User: The target is the bacterial UPF0102 protein CEN92_482, and the binder is an antibody Fv. Where do they meet?

Target sequence: MTKRRKKLGSEAERIAARYLASQGLKILERNHRNKIGELDIIAKDGDIFIIVEVKAKTGTGAGSPEEMVNYYKQKKLINTAKAYFMLQGIENPDWRIDVVAVDFDIFGDHKINWLKNAVEDF

Starting Fv: VH: QVQLQESGPGLVKPSETLSLTCAVSGHSISSDAYYGWIRQPPGRGLEWIGSIYDELVTFTNPSLKSRATISVDTSKNQFSLKLNSVTAADTAVYYCAREEIGGYGYDYWGQGTLVTVSS VL: DIQLTQSPSFLSASVGDRVTIICRASQGIYSLLAWYQQKPGKAPKLLIYAASKLESGVPSRFSGSGSGTEFTLTISSLQPEDFATYYCQQYSTNPYTFGQGTKVEIK

Predicted complex (target, then binder):
Amino acid sequence: MTKRRKKLGSEAERIAARYLASQGLKILERNHRNKIGELDIIAKDGDIFIIVEVKAKTGTGAGSPEEMVNYYKQKKLINTAKAYFMLQGIENPDWRIDVVAVDFDIFGDHKINWLKNAVEDF
Amino acid sequence: QVQLQESGPGLVKPSETLSLTCAVSGHSISSDAYYGWIRQPPGRGLEWIGSIYDELVTFTNPSLKSRATISVDTSKNQFSLKLNSVTAADTAVYYCAREEIGGYGYDYWGQGTLVTVSS
Amino acid sequence: DIQLTQSPSFLSASVGDRVTIICRASQGIYSLLAWYQQKPGKAPKLLIYAASKLESGVPSRFSGSGSGTEFTLTISSLQPEDFATYYCQQYSTNPYTFGQGTKVEIK
Repeated sequence: MTKRRKKLGSEAERIAARYLASQGLKILERNHRNKIGELDIIAKDGDIFIIVEVKAKTGTGAGSPEEMVNYYKQKKLINTAKAYFMLQGIENPDWRIDVVAVDFDIFGDHKINWLKNAVEDF
Repeated sequence: QVQLQESGPGLVKPSETLSLTCAVSGHSISSDAYYGWIRQPPGRGLEWIGSIYDELVTFTNPSLKSRATISVDTSKNQFSLKLNSVTAADTAVYYCAREEIGGYGYDYWGQGTLVTVSS
Repeated sequence: DIQLTQSPSFLSASVGDRVTIICRASQGIYSLLAWYQQKPGKAPKLLIYAASKLESGVPSRFSGSGSGTEFTLTISSLQPEDFATYYCQQYSTNPYTFGQGTKVEIK
């Protein structure tokens, strides 16, 4: 079960990166880790950095997510991104956080939903 | 140890297609990297031609007006450049190069191959 | 397209000199700049990435600094093997572009 979900998540990340590149984004990093946390994809659209969280789904929409967990996860994602910019020496970036959802059907085919500005800095 | 080696004709006639291949050894070309072509006219500076990501997504310099096509043959661990309708201005040393995902710039280069466009 | 302009285009220096090369970008590129060394008849060699980070195996006498639109490559004590042409290159925005080069000659 966990092994199957990890394999699905890895494939979703590759699909997301290729899709974003086909839309004109430069893929700068995948699976970045720092002291604060992890970033799935770091990309650039012209002058704007785009931090992308990738979600793999199997045909179900979100139920009732735990809002406290979502809040802390979102804050950690923002702080991880800020740590990335600091480590790179990037001052005053224009940036945002997007979500790419990869929804697999039972045949292994997929649909992509790209949600721009999905997380705002608090 | 990653190595890149260009190959192809050193002489091409005007209006014909320049065709080059880069053989990659010591590393799988299907890994997460950008594979690119850069050229340098004799005694001149460097010009980026384009790159390919994940076997399928290409980026080309608009200055080449879609004359450039970059492709991958994963079974041979090679990537290629075709440049259509060449003129004397396309005479240059052509380099293939690799940029690993992580923003390091081009960390591996081929030795370069001179292509002369002449009647 | 982002133009990179290097200063100077040529310089002559003695062994042991401190050498400074400037690269100016026509618009902001953050720290997404690389420096290359190219010797006659050879491919470029990556020296510095992310404006200031030293590539593995590159001597510590090389250093880089800057962000935004102005960048500097410094050789703290010029050695005979440093005779070469140096290029800056931005990888912030496609198309990638290079500076026109700085040829360093040993007196």

Model: The site centers on a target strand carrying Lys26 through Arg30. The heavy chain covers this strand and a helix bearing Arg14 and Arg18, while the light chain reaches Lys44, Phe49 and the loop around Ile90. Numbering is sequential along each chain. All structures and binding effects here are computed and would need experiments to confirm them.

User: What does mutating heavy-chain aspartate 32 to asparagine do?

Model: Predicted binding is improved, making this the best design so far. The CDR-H1 aspartate forms a salt bridge with target Arg30, which asparagine only grazes. Elsewhere, heavy-chain Asp54 gains a backbone hydrogen bond to target Arg18, and heavy-chain Phe59 meets target Gly24. The salt bridge may not repay the cost of stripping water from the aspartate.

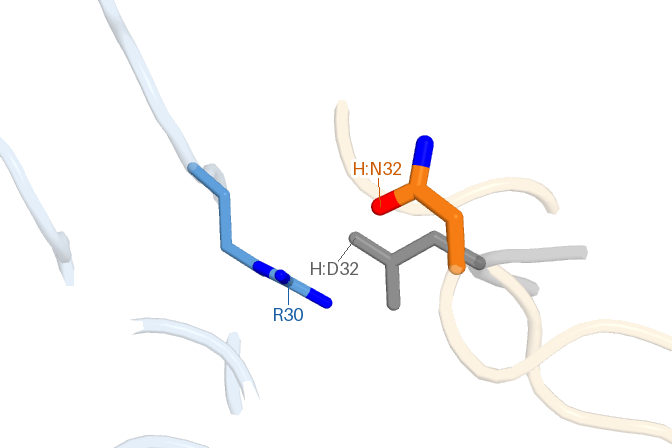
Heavy-chain aspartate 32 to asparagine beside target Arg30, with the old side chain gray, the new one orange and the target blue. Each close-up shows one of several predicted models, with close polar atoms joined by dashes; the text follows the consensus of the predictions, so the two can differ.

User: And heavy-chain serine 31 to aspartate?

Model: This mutant is inferior by the score, so serine stays. Serine rests against target Arg14, whereas aspartate finds no lasting partner, and heavy-chain Tyr104 loses its hydrogen bond to target Tyr84. A nearby arginine does not guarantee a salt bridge.

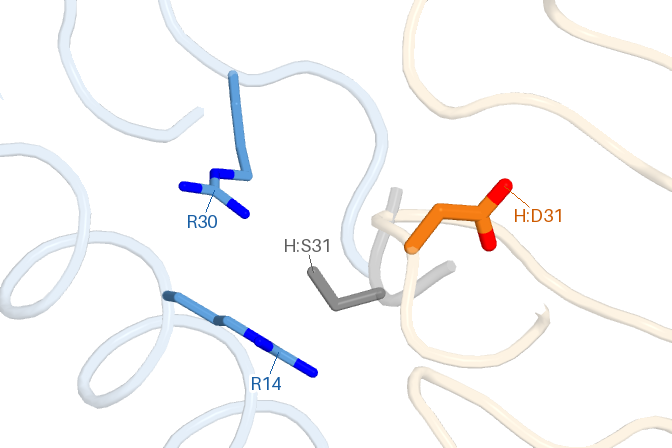
Heavy-chain serine 31 to aspartate, with target Arg14 and Arg30.

User: What about light-chain tyrosine 96 to lysine?

Model: It brings a large predicted loss. The CDR-L3 tyrosine lies against target Lys26 and hydrogen-bonds to it. Lysine replaces those contacts with a positive charge beside another, so repulsion probably compounds their loss.

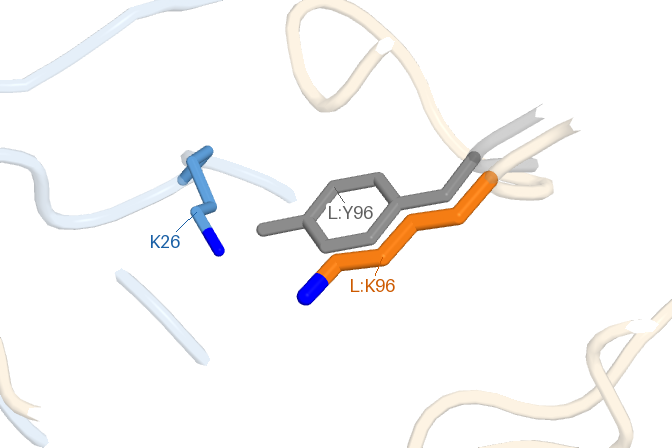
Light-chain tyrosine 96 to lysine, with target Lys26.

User: How about heavy-chain glutamate 99 to threonine with heavy-chain tyrosine 106 to phenylalanine?

Model: Predicted binding is sharply reduced. In CDR-H3, Glu99 forms a salt bridge with target Lys26 that threonine cannot make, while neither residue at 106 holds a target contact. Some packing against target Arg18, Ile27 and Phe49 also goes. The missing bridge is a plausible cause, but the two mutations are not tested separately.

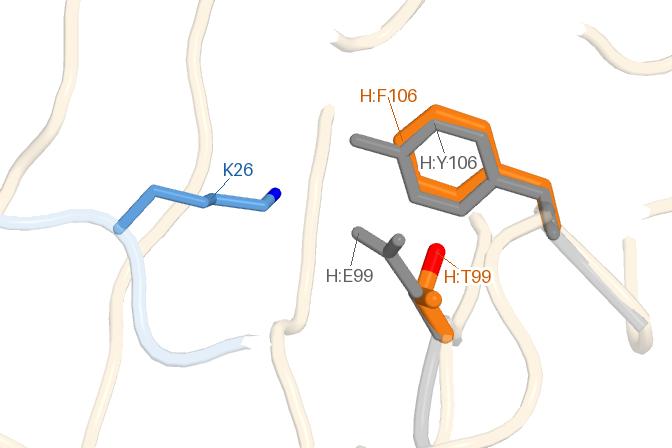
Heavy-chain glutamate 99 to threonine and tyrosine 106 to phenylalanine, with target Lys26.

User: What happens with light-chain threonine 93 to glutamate?

Model: Predicted binding is essentially unchanged, and the mutant is set aside. Both side chains merely skim the target near Lys44 and Gly46, and glutamate forms no salt bridge. Light-chain Tyr30 gains a hydrogen bond to target Asp47, perhaps offset by packing lost elsewhere.

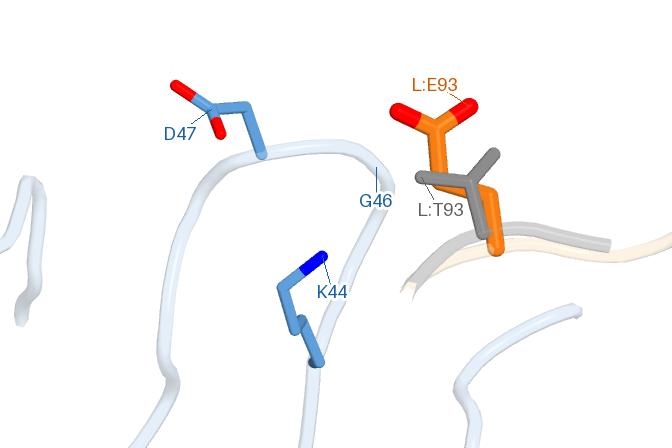
Light-chain threonine 93 to glutamate, with target Lys44, Gly46 and Asp47.

User: And light-chain proline 95 to leucine?

Model: This gives a predicted gain and is carried forward. Neither residue keeps in contact with the target, but neighboring light-chain Asn94 now hydrogen-bonds to the backbone of target Gly24 and Leu25 and lies against Lys26. Proline restricts backbone shape, so replacing it may let CDR-L3 settle closer.

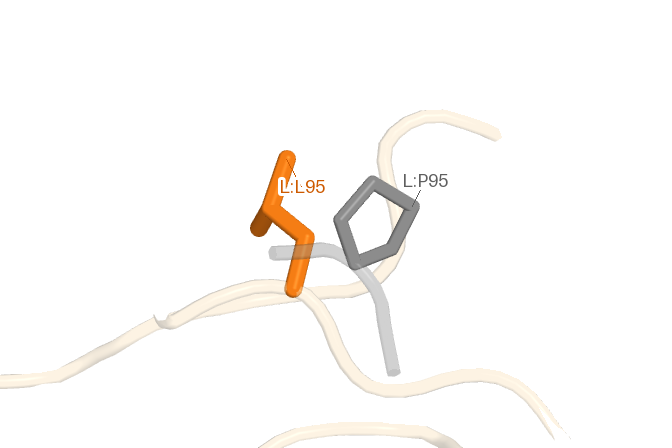
Light-chain proline 95 to leucine, with no target residue near enough to draw.

User: What about light-chain serine 31 to methionine plus light-chain threonine 93 to glutamine?

Model: The pair is about level by the score and is not kept. In CDR-L1, methionine trades serine's hydrogen bond to the target Gly89 backbone for packing against Gln88 and Ile90. Glutamine stays peripheral, and heavy-chain Tyr104 loses hydrogen bonds to target Glu29 and Tyr84. These changes may cancel.

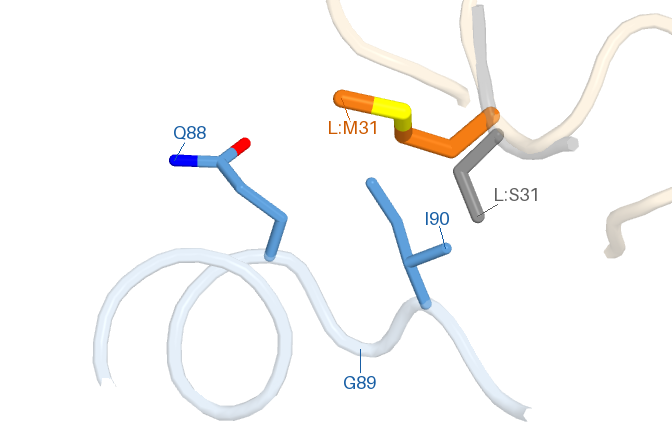
Light-chain serine 31 to methionine, with target Gln88, Gly89 and Ile90.

User: How does heavy-chain asparagine 32 to serine fare?

Model: There is no clear predicted gain or loss, so asparagine remains. Serine sits more snugly against target Arg30. Since both neutral residues serve similarly, the earlier gain here may come from removing the negative charge.

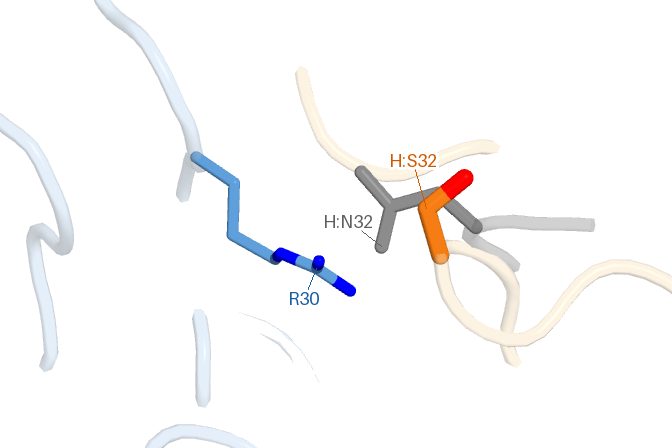
Heavy-chain asparagine 32 to serine, with target Arg30.

User: And heavy-chain asparagine 32 to tyrosine with light-chain serine 31 to arginine?

Model: Predicted binding is about unchanged, and neither is adopted. Tyrosine leans on target Arg30 and hydrogen-bonds to it and Asn31. Arginine shifts the light-chain hydrogen bond from the backbone of target Gly89 to that of Gln88, while light-chain Leu32 loses its packing against target Phe49. Extra hydrogen bonds may add little where water already satisfies those groups.

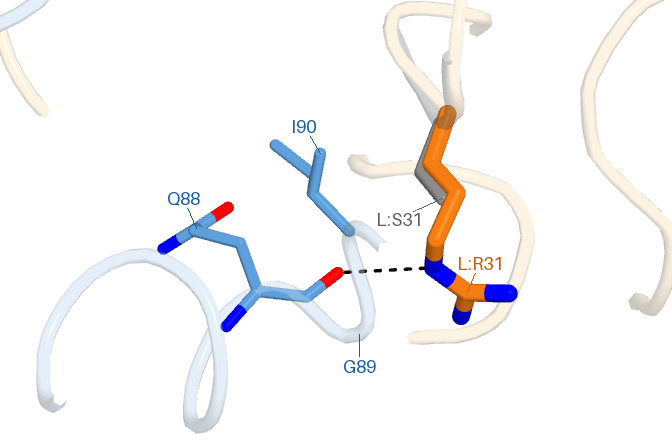
Light-chain serine 31 to arginine, with target Gln88, Gly89 and Ile90.

User: What does light-chain glutamine 27 to histidine do?

Model: The mutant is far inferior by the score. This CDR-L1 glutamine has no stable target contact, and the mutant cannot be placed reliably on the target, so contacts do not explain the result.

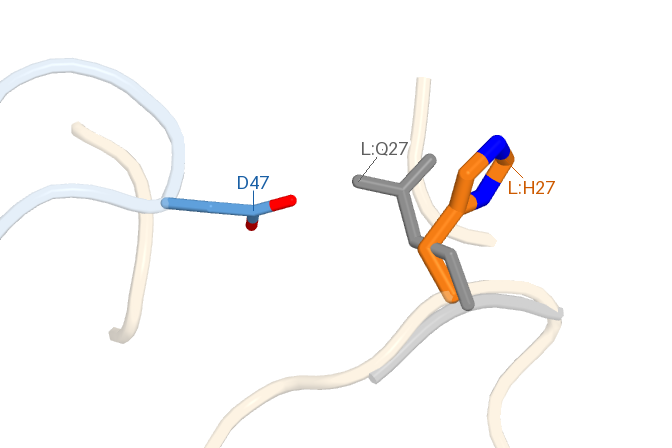
Light-chain glutamine 27 to histidine, overlaid on the earlier design's pose, with target Asp47.

User: What about heavy-chain aspartate 54 to tryptophan?

Model: A large predicted loss follows. The CDR-H2 aspartate forms salt bridges with target Arg14 and Arg18. Tryptophan lies against both but cannot balance their charge, and heavy-chain Tyr53 loses packing against target Ala17 and Arg18. A compact acid appears to suit this basic patch better than a bulky ring.

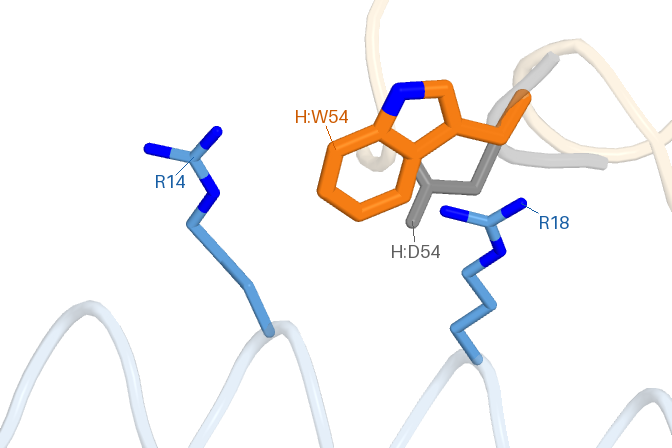
Heavy-chain aspartate 54 to tryptophan, with target Arg14 and Arg18.

User: And light-chain tyrosine 30 to arginine?

Model: Predicted binding is greatly reduced. The CDR-L1 tyrosine nestles among target Lys44, Asp47, Phe49, Ile90 and Pro93, hydrogen-bonding to the backbone of Asp47 and Asp94. Arginine gains a salt bridge with Asp47 but keeps only the packing against Asp47 and Phe49. The charge pair seems a poor substitute for the ring's fit in this partly hydrophobic pocket.

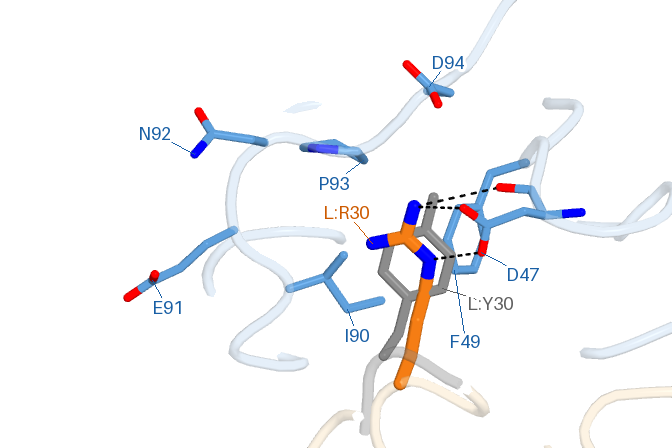
Light-chain tyrosine 30 to arginine, with target residues including Asp47, Phe49, Ile90, Pro93 and Asp94.

User: How about light-chain alanine 50 to leucine with light-chain threonine 93 to glutamate?

Model: This mutant is superior by the score and becomes the best design so far. In CDR-L2, leucine packs against target Gln88, which alanine scarcely reaches, and light-chain Ser31 moves its hydrogen bond from the backbone of target Gly89 to that of Gln88. Position 93 only brushes target Lys26 either way. Glutamate alone makes little difference in an earlier design, which points toward leucine, although leucine is not tested alone.

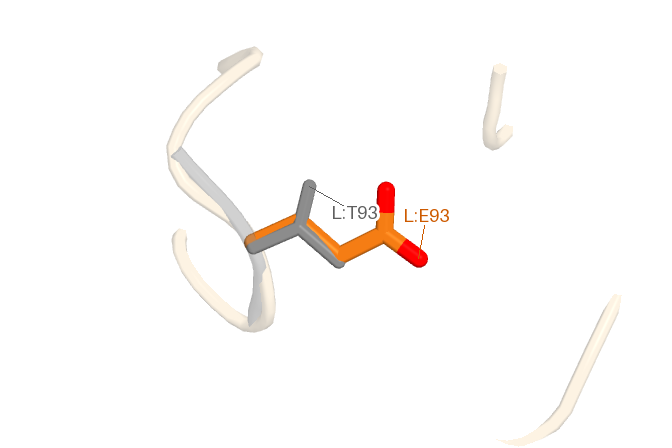
Light-chain threonine 93 to glutamate, with no target residue close enough to show.

User: What happens with heavy-chain isoleucine 101 to leucine and heavy-chain tyrosine 104 to leucine?

Model: They leave predicted binding roughly unchanged and are not retained. Leu101 still lies along the target strand, but Leu104 gives up tyrosine's packing there and its hydrogen bonds to target Glu29 and Tyr84. New contacts, including a salt bridge from heavy-chain Glu55 to target Arg14, may compensate.

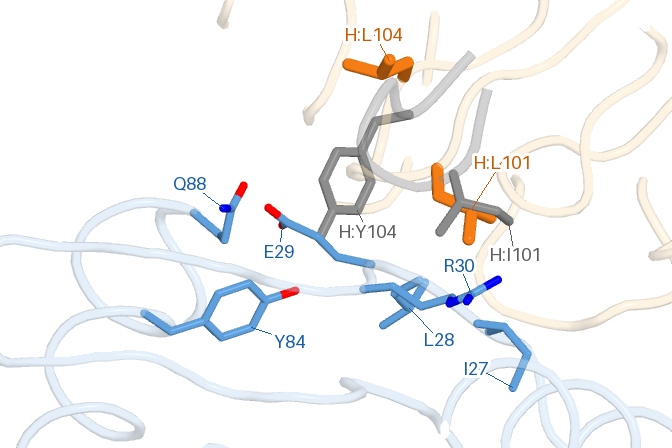
Heavy-chain isoleucine 101 to leucine and tyrosine 104 to leucine, with target Ile27 through Arg30, Tyr84 and Gln88.

User: And heavy-chain isoleucine 101 to threonine?

Model: By the score it is about even, so isoleucine stays. Isoleucine presses against target Ile27, Glu29 and Arg30, while the smaller, more polar threonine touches the strand only lightly. That packing apparently contributes little.

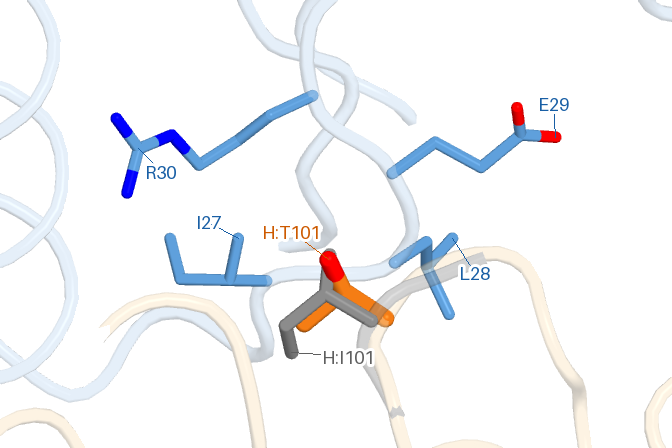
Heavy-chain isoleucine 101 to threonine, with target Ile27, Leu28, Glu29 and Arg30.

User: Which design is best overall?

Model: It combines heavy-chain aspartate 32 to asparagine with light-chain alanine 50 to leucine, threonine 93 to glutamate and proline 95 to leucine. Predicted binding is greatly improved over the start, and the interface is modelled with confidence.

Its sequence: VH: QVQLQESGPGLVKPSETLSLTCAVSGHSISSNAYYGWIRQPPGRGLEWIGSIYDELVTFTNPSLKSRATISVDTSKNQFSLKLNSVTAADTAVYYCAREEIGGYGYDYWGQGTLVTVSS VL: DIQLTQSPSFLSASVGDRVTIICRASQGIYSLLAWYQQKPGKAPKLLIYLASKLESGVPSRFSGSGSGTEFTLTISSLQPEDFATYYCQQYSENLYTFGQGTKVEIK

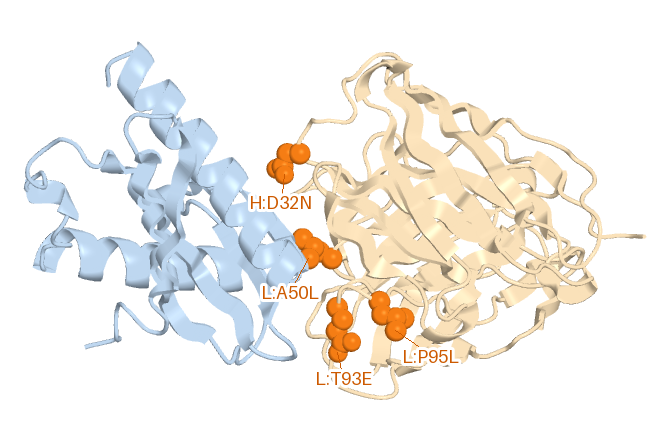
The whole final complex, with the target pale blue, the binder pale orange and side chains that differ from the start as orange spheres.

User: What does this target want from a binder?

Model: The predictions favor acids at heavy-chain 54, facing target Arg14 and Arg18, and probably at heavy-chain 99, facing target Lys26. They favor tyrosine at light-chain 96 beside that lysine, and at light-chain 30 in the pocket around target Phe49. Heavy-chain Tyr34 and Gly102 hydrogen-bond to the target strand's backbone, though no mutant tests them.

Around this core, they prefer a neutral residue at heavy-chain 32, leucine over proline at light-chain 95, and probably leucine at light-chain 50. Heavy-chain 101 and light-chain 93 appear tolerant. They disfavor aspartate at heavy-chain 31 or 32, a positive charge beside target Lys26, tryptophan at heavy-chain 54, arginine at light-chain 30 and, for unclear reasons, histidine at light-chain 27.